Substitutions in a minibinder against an Azospirillum MazG domain protein

Target, the NTP pyrophosphohydrolase MazG putative catalytic core domain-containing protein from Azospirillum: MTDTPDTAGTRPVSARVPALLADQIALVQARQGLRTLSDAVIHVLDKGLDAIANERAKTERLEATVARIDDLLITVVAVLNLVHDLDPAAVAETKAAVQQQLGHPRRTVPSVRDGFHPKEAGS

Starting design, an 84-residue minibinder with three helices: MKELEKVKPDMTIEEKRKLEDMILYNRKSFLRIKEIVLNADEDPNYPVTEEDIKELMDSMLDDFKEFMDYINSLIIKYQKLKNQ

Here is the predicted structure of the unmutated complex.
Amino acid sequence: MTDTPDTAGTRPVSARVPALLADQIALVQARQGLRTLSDAVIHVLDKGLDAIANERAKTERLEATVARIDDLLITVVAVLNLVHDLDPAAVAETKAAVQQQLGHPRRTVPSVRDGFHPKEAGS
Amino acid sequence: MKELEKVKPDMTIEEKRKLEDMILYNRKSFLRIKEIVLNADEDPNYPVTEEDIKELMDSMLDDFKEFMDYINSLIIKYQKLKNQ
């Protein structure tokens, strides 16, 4: 039984890599002054895993932000229901827009520079 | 929300119109902000930073607070009228 919770040793991992990637790893070895190609592979994997974790953390923060926006939109819809004696189609449309966008990881929209400018309620 | 429902029949046309305007503004604004956040890294020439997102969220929360403050002011106004 090798199912101990604290296994600190090394385990072999192997892969055949494209020649271009192998060349880039060798350049990392030279630039970092690493003694062996194996050290360079470990360095790249360590940095790569850090980058993957950072991307995952960023995605989680964005999803949490979107969930907060959705909570506010739900409140706006609830007030809309009360004020308009509501047209069910308008309510369903707003709910569907919120739910659909929550399920999509990426969409093309105008950037912040495309002129989002809040306005005060009109005259 | 149940408090707003109780005062709804007593609201003036102008109060209803102002609330409607705030609803439509907030719906449009919050949906647009959501789209910006969802696509924050789509254009590498114009990245949406975490600071940009924080500014958008702060602005959105300020607008939401103004909206809720107005609703609460209507509730308070008409609760006082019913007590007199």
């Amino acid at each position: 039984m090798t199912d101990t919770p604290d296994t600190a040793g090394t385990r072999p991992v192997s892969a055949r890599v494209p020649a271009l990637l192998a060349d880039q790893i060798a350049l990392v070895q030279a630039r970092q002054g690493l003694r062996t190609l194996s050290d360079a592979v470990i360095h790249v994997l360590d940095k790569g895993l850090d980058a993957i974790a950072n991307e995952r953390a960023k995605t989680e923060r964005l999803e949490a932000t979107v969930a907060r926006i959705d909570d506010l939109l739900i409140t706006v819809v609830a007030v809309l229901n009360l004020v308009h004696d509501l047209d069910p189609a308008a309510v369903a449309e707003t709910k569907a827009a919120v739910q659909q966008q929550l399920g999509h990881p990426r969409r093309t929209v105008p950037s912040v520079r495309d002129g989002f400018h809040p306005k005060e309620a009109g005259s | 929300m149940k408090e707003l429902e109780k005062v709804k029949p007593d609201m003036t046309i102008e109060e209803k119109r102002k609330l409607e305007d705030m609803i439509l503004y907030n719906r449009k604004s919050f949906l647009r902000i959501k789209e910006i956040v969802l696509n924050a890294d789509e254009d590498p020439n114009y990245p949406v930073t975490e600071e940009d997102i924080k500014e958008l969220m702060d602005s959105m929360l300020d607008d939401f607070k103004e909206f809720m403050d107005y609703i609460n002011s209507l509730i308070i106004k008409y609760q006082k009228l019913k007590n007199q």

The site follows a helical stretch of the target from about Lys58 to Leu86. It offers a hydrophobic stripe, including Leu62, Val66, Ile69, Leu72, Val76, Val79 and Val83, bordered by charged residues such as Arg61, Asp70 and Asp85. The binder lays its second and third helices along this stripe. All structures and outcomes here are computed by a model, and no binding has been measured. Each trial is compared with the baseline, the best design so far, which at first is the starting design.

Trial 1. What does Glu35Arg, a charge reversal in the binder's second helix, do?

Result: The variant comes out behind in the prediction. Glu35 only grazes target Arg107, and with arginine the model cannot place the binder reliably. Repulsion between the arginines is conceivable, but so slight a contact leaves the cause uncertain.

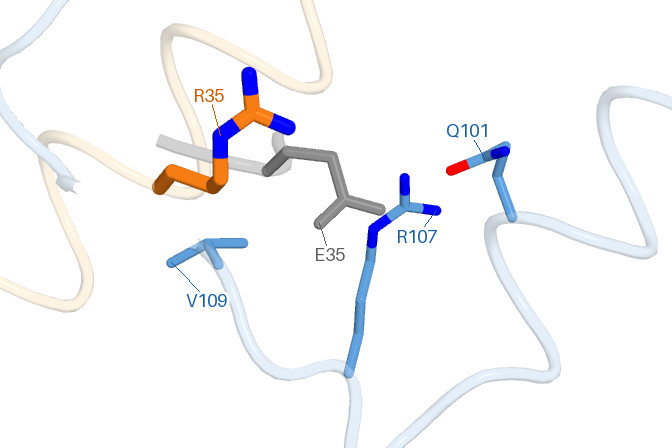
Glu35Arg, with the old side chain in gray, the new one in orange, and target Gln101, Arg107 and Val109 in blue. Dashes in these pictures mark polar contacts in a single prediction; only those that persist from model to model count as bonds in the text.

Trial 2. How does Glu50Gln, in the third helix, compare with the baseline?

Result: By the model, it is far less likely to bind. Glu50 forms a salt bridge with target Arg61, whereas the variant has no dependable position on the target. Glutamine has nearly the same shape without the charge, which suggests that the charge pairing matters.

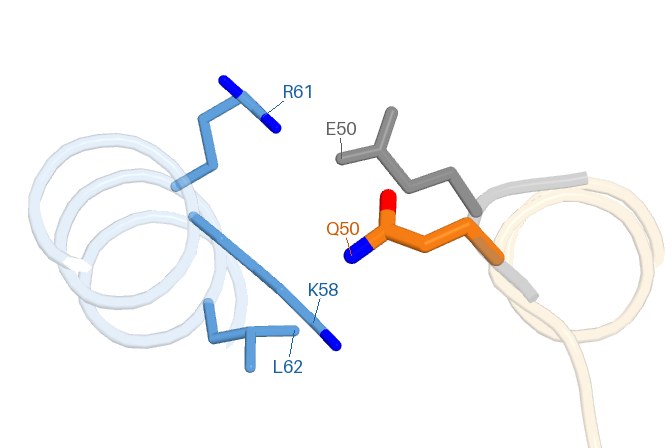
Glu50Gln overlaid on the baseline pose, with target Lys58, Arg61 and Leu62.

Trial 3. What happens with Val37Tyr in the second helix?

Result: The prediction puts it far behind. Val37 rests against target Thr65, and with tyrosine no clear binding arrangement emerges. The aromatic ring is probably too large for the space between the helices.

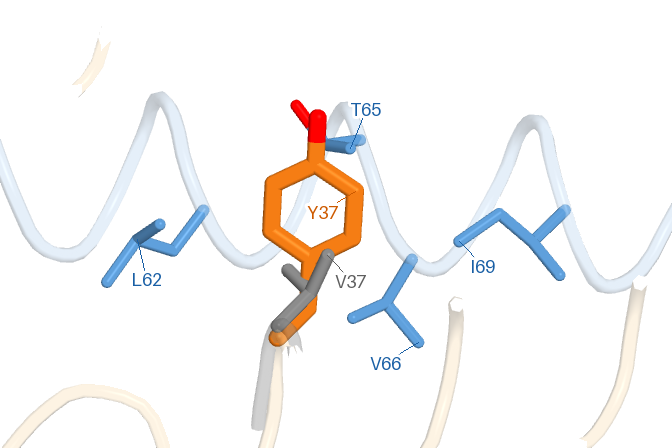
Val37Tyr overlaid on the baseline pose, with target Leu62, Thr65, Val66 and Ile69.

Trial 4. How does Tyr46Trp, in the loop between the second and third helices, fare?

Result: This variant is less likely to bind, by the model. Tyr46 lies against target Arg113, but the complex with tryptophan is too uncertain to assign contacts. The larger ring system may be harder to accommodate.

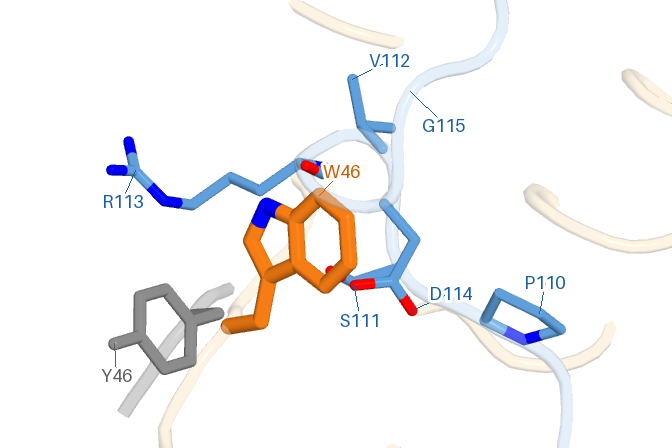
Tyr46Trp overlaid on the baseline pose, with target Pro110 through Gly115.

Trial 5. What is the effect of Met22Arg in the second helix?

Result: It falls behind in the prediction. Met22 has no consistent contact with the target, yet arginine leaves the binder's placement in doubt. The contacts do not explain the loss.

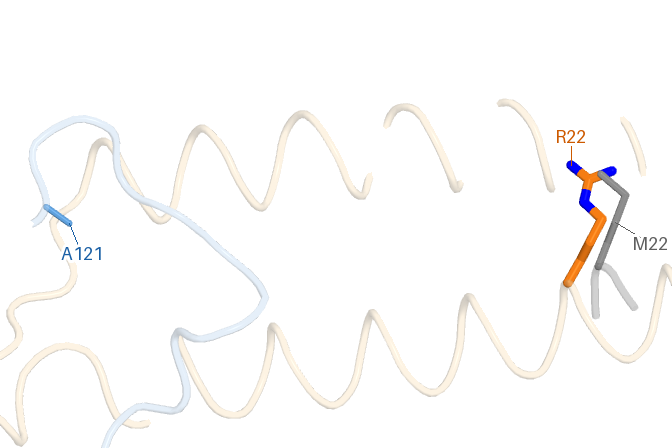
Met22Arg with target Ala121.

Trial 6. Where does Leu19Met, also in the second helix, rank?

Result: The model makes it less likely to bind. Leu19 nestles against target Val79 and Val83, and the variant has no well-defined fit. Both side chains are hydrophobic, so leucine's branched, less flexible shape may suit these valines better.

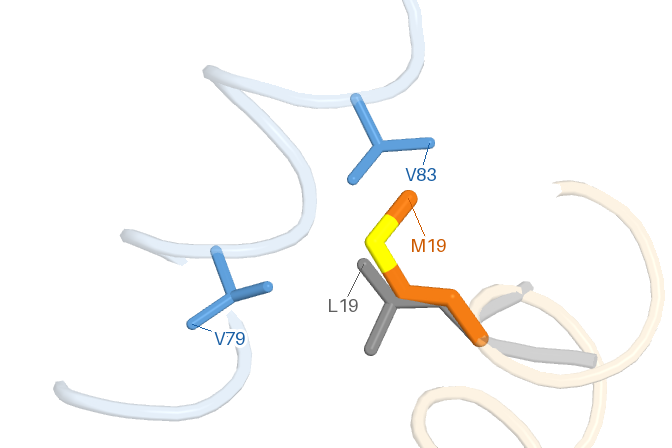
Leu19Met overlaid on the baseline pose, with target Val79 and Val83.

Trial 7. What if Leu19Glu is paired with Phe64Ile in the third helix?

Result: The pair comes out far behind in the prediction. In the baseline, Leu19 covers target Val79 and Val83, and Phe64 covers target Leu72 and Thr75. The variant cannot be placed with confidence. Glutamate would bring a charge to a greasy patch and isoleucine would cover less surface than the ring, but their effects cannot be separated.

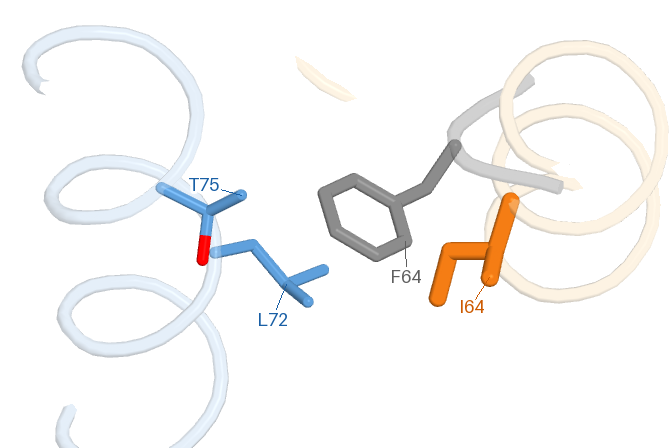
Phe64Ile overlaid on the baseline pose, with target Leu72 and Thr75.

Trial 8. What does Phe30Trp do in the middle of the second helix?

Result: Binding is less likely, by the model. Phe30 sits against target Leu72, Leu73 and Val76, while tryptophan yields no trustworthy complex. It is plausibly too bulky for this cluster.

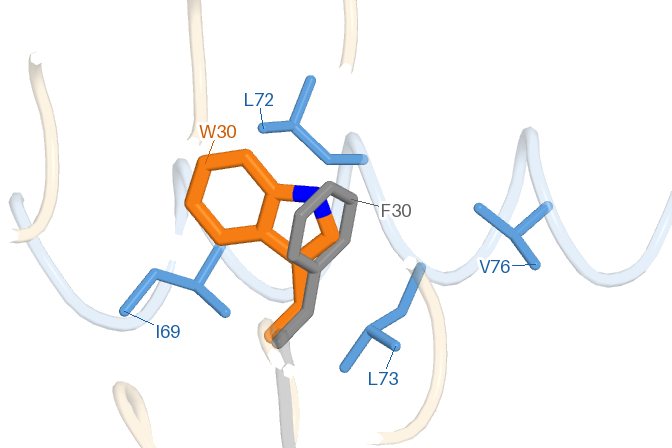
Phe30Trp overlaid on the baseline pose, with target Ile69, Leu72, Leu73 and Val76.

Trial 9. How does Glu50Pro, near the start of the third helix, turn out?

Result: It lands far behind in the prediction, with no settled placement. Like glutamine, proline cannot form the salt bridge to target Arg61. It also constrains the backbone, but the missing charge is the simplest explanation for both variants.

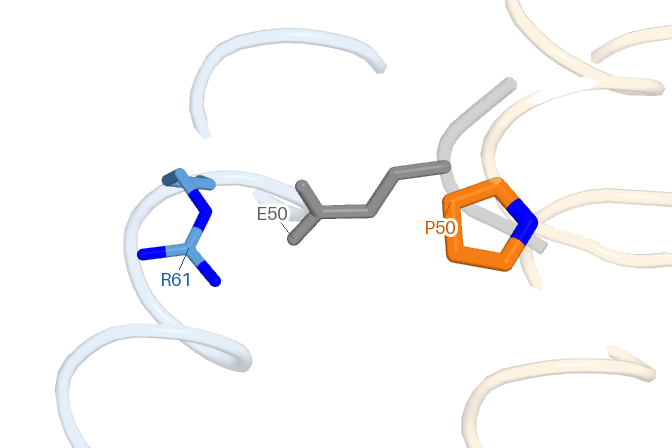
Glu50Pro overlaid on the baseline pose, with target Arg61.

Trial 10. What comes of Asn39Glu in the second helix together with Tyr46Ser in the following loop?

Result: The prediction is about level, and the baseline stays. Asn39 brushes target Arg107 and Val109, and Tyr46 meets target Arg113. Neither replacement keeps a regular contact, though binder Asp41 now reaches target Leu62. The ring at position 46 appears dispensable, at least in this pairing.

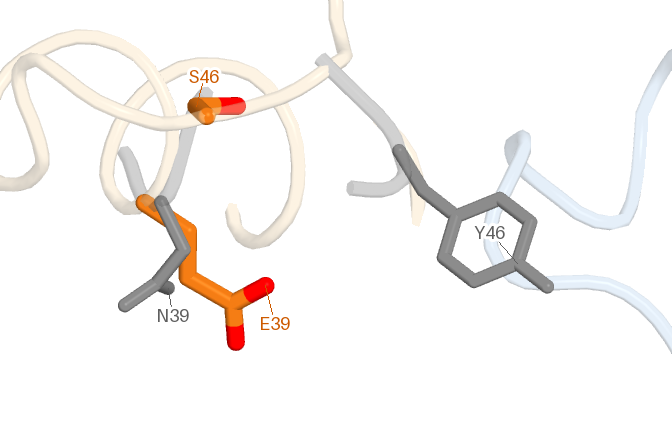
Asn39Glu and Tyr46Ser, with the baseline overlaid on the new pose and no target residue near enough to draw.

Trial 11. How does the design respond to Asp21Ala in the second helix?

Result: It is about as likely to bind, by the model, and the substitution is not kept. Neither side chain holds a contact with the target. The binder shifts and its Glu42 leaves target Arg107, at no evident cost.

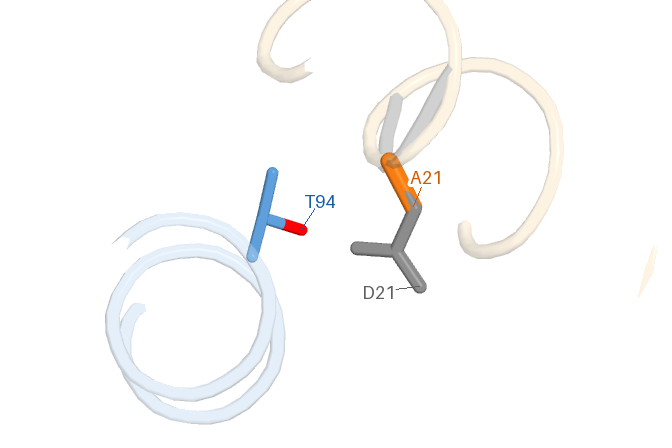
Asp21Ala with target Thr94, the baseline overlaid on the new pose.

Trial 12. What follows from Asp41Ile, near the end of the second helix?

Result: The variant comes out far ahead in the prediction and becomes the baseline. Asp41 forms a salt bridge with Arg106 in a target loop, whereas Ile41 lies against target Leu62 and Glu63. The binder shifts, bringing its Val37 to target Leu62 and its Glu50 to target Lys58, while its Glu42 loses target Arg107. Covering this end of the hydrophobic stripe seems to be worth more than the charge pair with the loop.

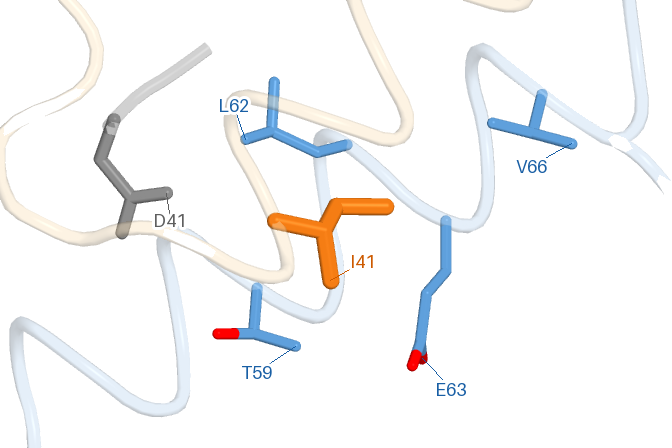
Asp41Ile with target Thr59, Leu62, Glu63 and Val66, the earlier binder overlaid on the new pose.

Trial 13. How do Phe30Met and Glu35Lys, both in the second helix, fare together?

Result: This design is more likely to bind, by the model, and both substitutions join Asp41Ile in the baseline. Met30 touches target Leu72, Leu73 and Val76, as phenylalanine does, and position 35 has no lasting contact before or after. The binder moves, and its Met57 parts from target Arg68. Flexible methionine may fit the cluster better than a rigid ring, but neither substitution can be credited alone. The presence of lysine also cautions against blaming the Glu35Arg outcome simply on positive charge.

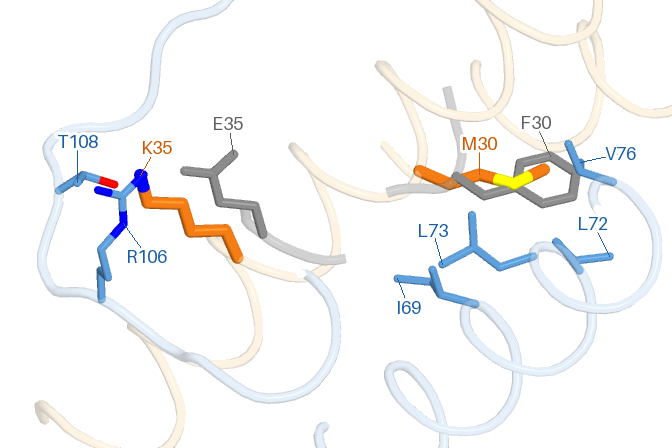
Phe30Met and Glu35Lys with target Ile69, Leu72, Leu73, Val76, Arg106 and Thr108.

Trial 14. What happens when Val37Thr in the second helix accompanies Phe67Leu in the third?

Result: The pair roughly ties in the prediction and is not carried forward. Thr37 keeps valine's contacts with target Leu62, Thr65 and Val66. Phe67 leans on target Val79, while Leu67 only skims target Val76. As the pose adjusts, binder Leu24 gains target Leu80, and binder Met60 trades target Ile69 for Leu72. Threonine, unlike tyrosine, is shaped much like valine, so size may be the main constraint at position 37.

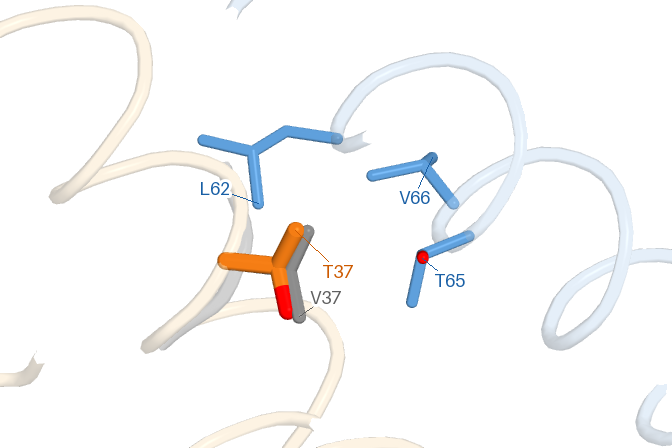
Val37Thr with target Leu62, Thr65 and Val66, the earlier binder overlaid on the new pose.

Trial 15. What is the effect of Lys8Val, in the loop after the first helix?

Result: By the model, binding is about equally likely, so the baseline stands. Lys8 has no stable partner in this baseline, while Val8 reaches target Val83. The shifted binder also sets Met1 against target Ala78 and Leu4 against target Val79. These added contacts bring no clear predicted benefit.

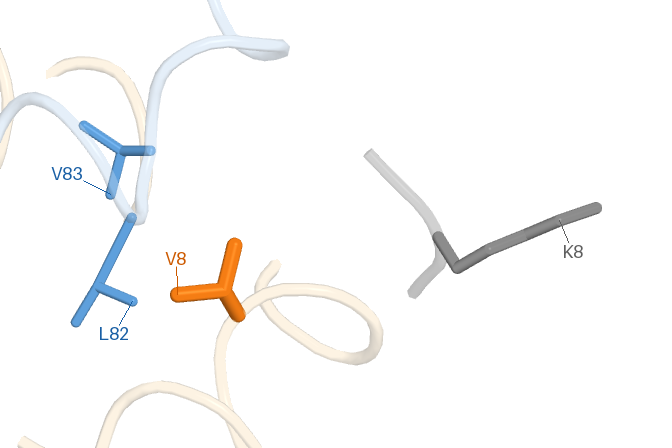
Lys8Val with target Leu82 and Val83, the earlier binder overlaid on the new pose.

Trial 16. Where does Glu20Leu, early in the second helix, rank?

Result: It comes out ahead in the prediction and becomes the baseline. Glu20 makes only glancing contact with target Val83 and His84, but Leu20 settles among target Val83, Leu86, Asp87 and Ala90. With the accompanying shift, binder Lys16 forms a salt bridge to target Asp85, binder Arg17 meets target Leu86, and binder Met1 meets target Thr75. Leucine probably helps by covering a largely nonpolar patch and removing a negative charge near the target's aspartates.

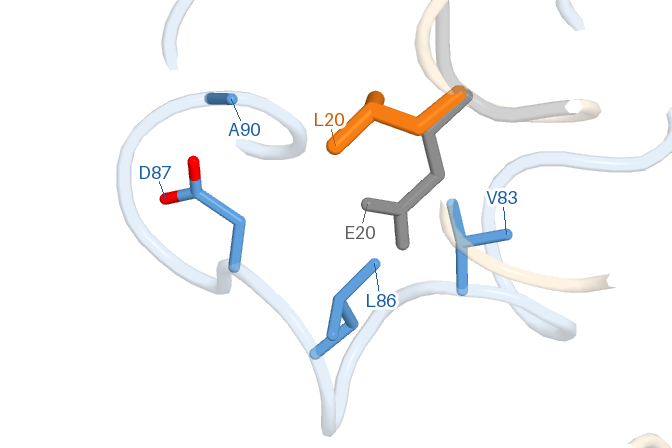
Glu20Leu with target Val83, Leu86, Asp87 and Ala90, the earlier binder overlaid on the new pose.

Trial 17. What do Met1Leu at the amino terminus and Leu4Ile in the first helix do together?

Result: The prediction is essentially unchanged, and neither is kept. Leu1 gives up methionine's contacts with target Thr75, Ala78 and Val79, while Ile4 stays on target Leu82 as leucine does. Binder Lys8 now touches target Asn81 and Leu82, hydrogen bonding to the Asn81 backbone. Binder Leu20, Ile23 and Arg27 lose target Ala90, Val76 and Val98, respectively. The gains and losses may offset each other.

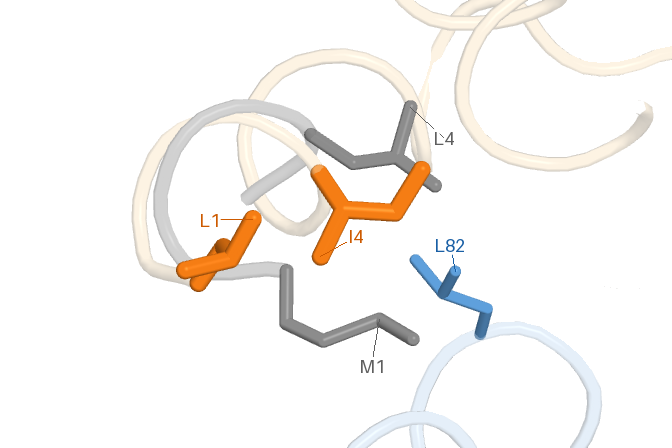
Met1Leu and Leu4Ile with target Leu82, the earlier binder overlaid on the new pose.

The best design overall is that of trial 16. It carries Glu20Leu, Phe30Met, Glu35Lys and Asp41Ile, has a confidently modelled interface, and comes out far ahead of the starting design in the prediction.

Its sequence: MKELEKVKPDMTIEEKRKLLDMILYNRKSMLRIKKIVLNAIEDPNYPVTEEDIKELMDSMLDDFKEFMDYINSLIIKYQKLKNQ

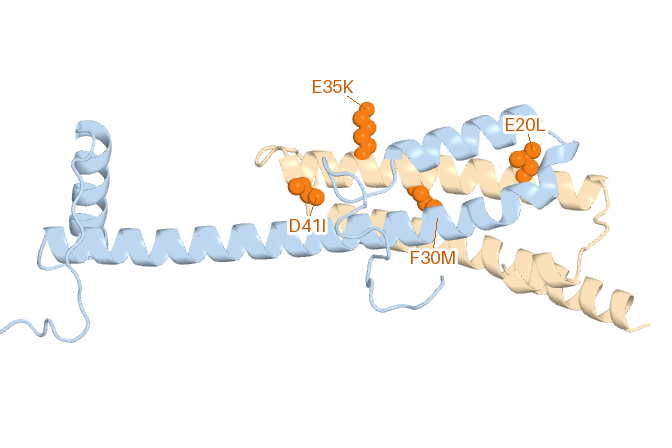
The final complex, with the target in pale blue, the binder in pale orange, and side chains that differ from the start as orange spheres.

Against this target, the predictions favor hydrophobic coverage along the whole stripe. At one end, binder Ile41 meets target Leu62, beside a compact residue at position 37 that faces target Thr65 and Val66. In the middle, binder Met30 and Phe64 share target Leu72 and Val76. At the other end, binder Leu19 and Leu20 cover target Val79, Val83 and Leu86. Charges are favored along the border, most clearly binder Glu50 opposite target Arg61. Binder Lys16, Lys34 and Glu42 also pair with target Asp85, Asp70 and Arg106, respectively, though no trial tests them directly.

The predictions argue against removing the negative charge at binder position 50, keeping acidic residues at 20 and 41, replacing Leu19, or placing arginine at 22 or 35. They also disfavor tryptophan at 30 or 46 and tyrosine at 37. Where the second helix faces the stripe, they favor nonpolar side chains of modest size.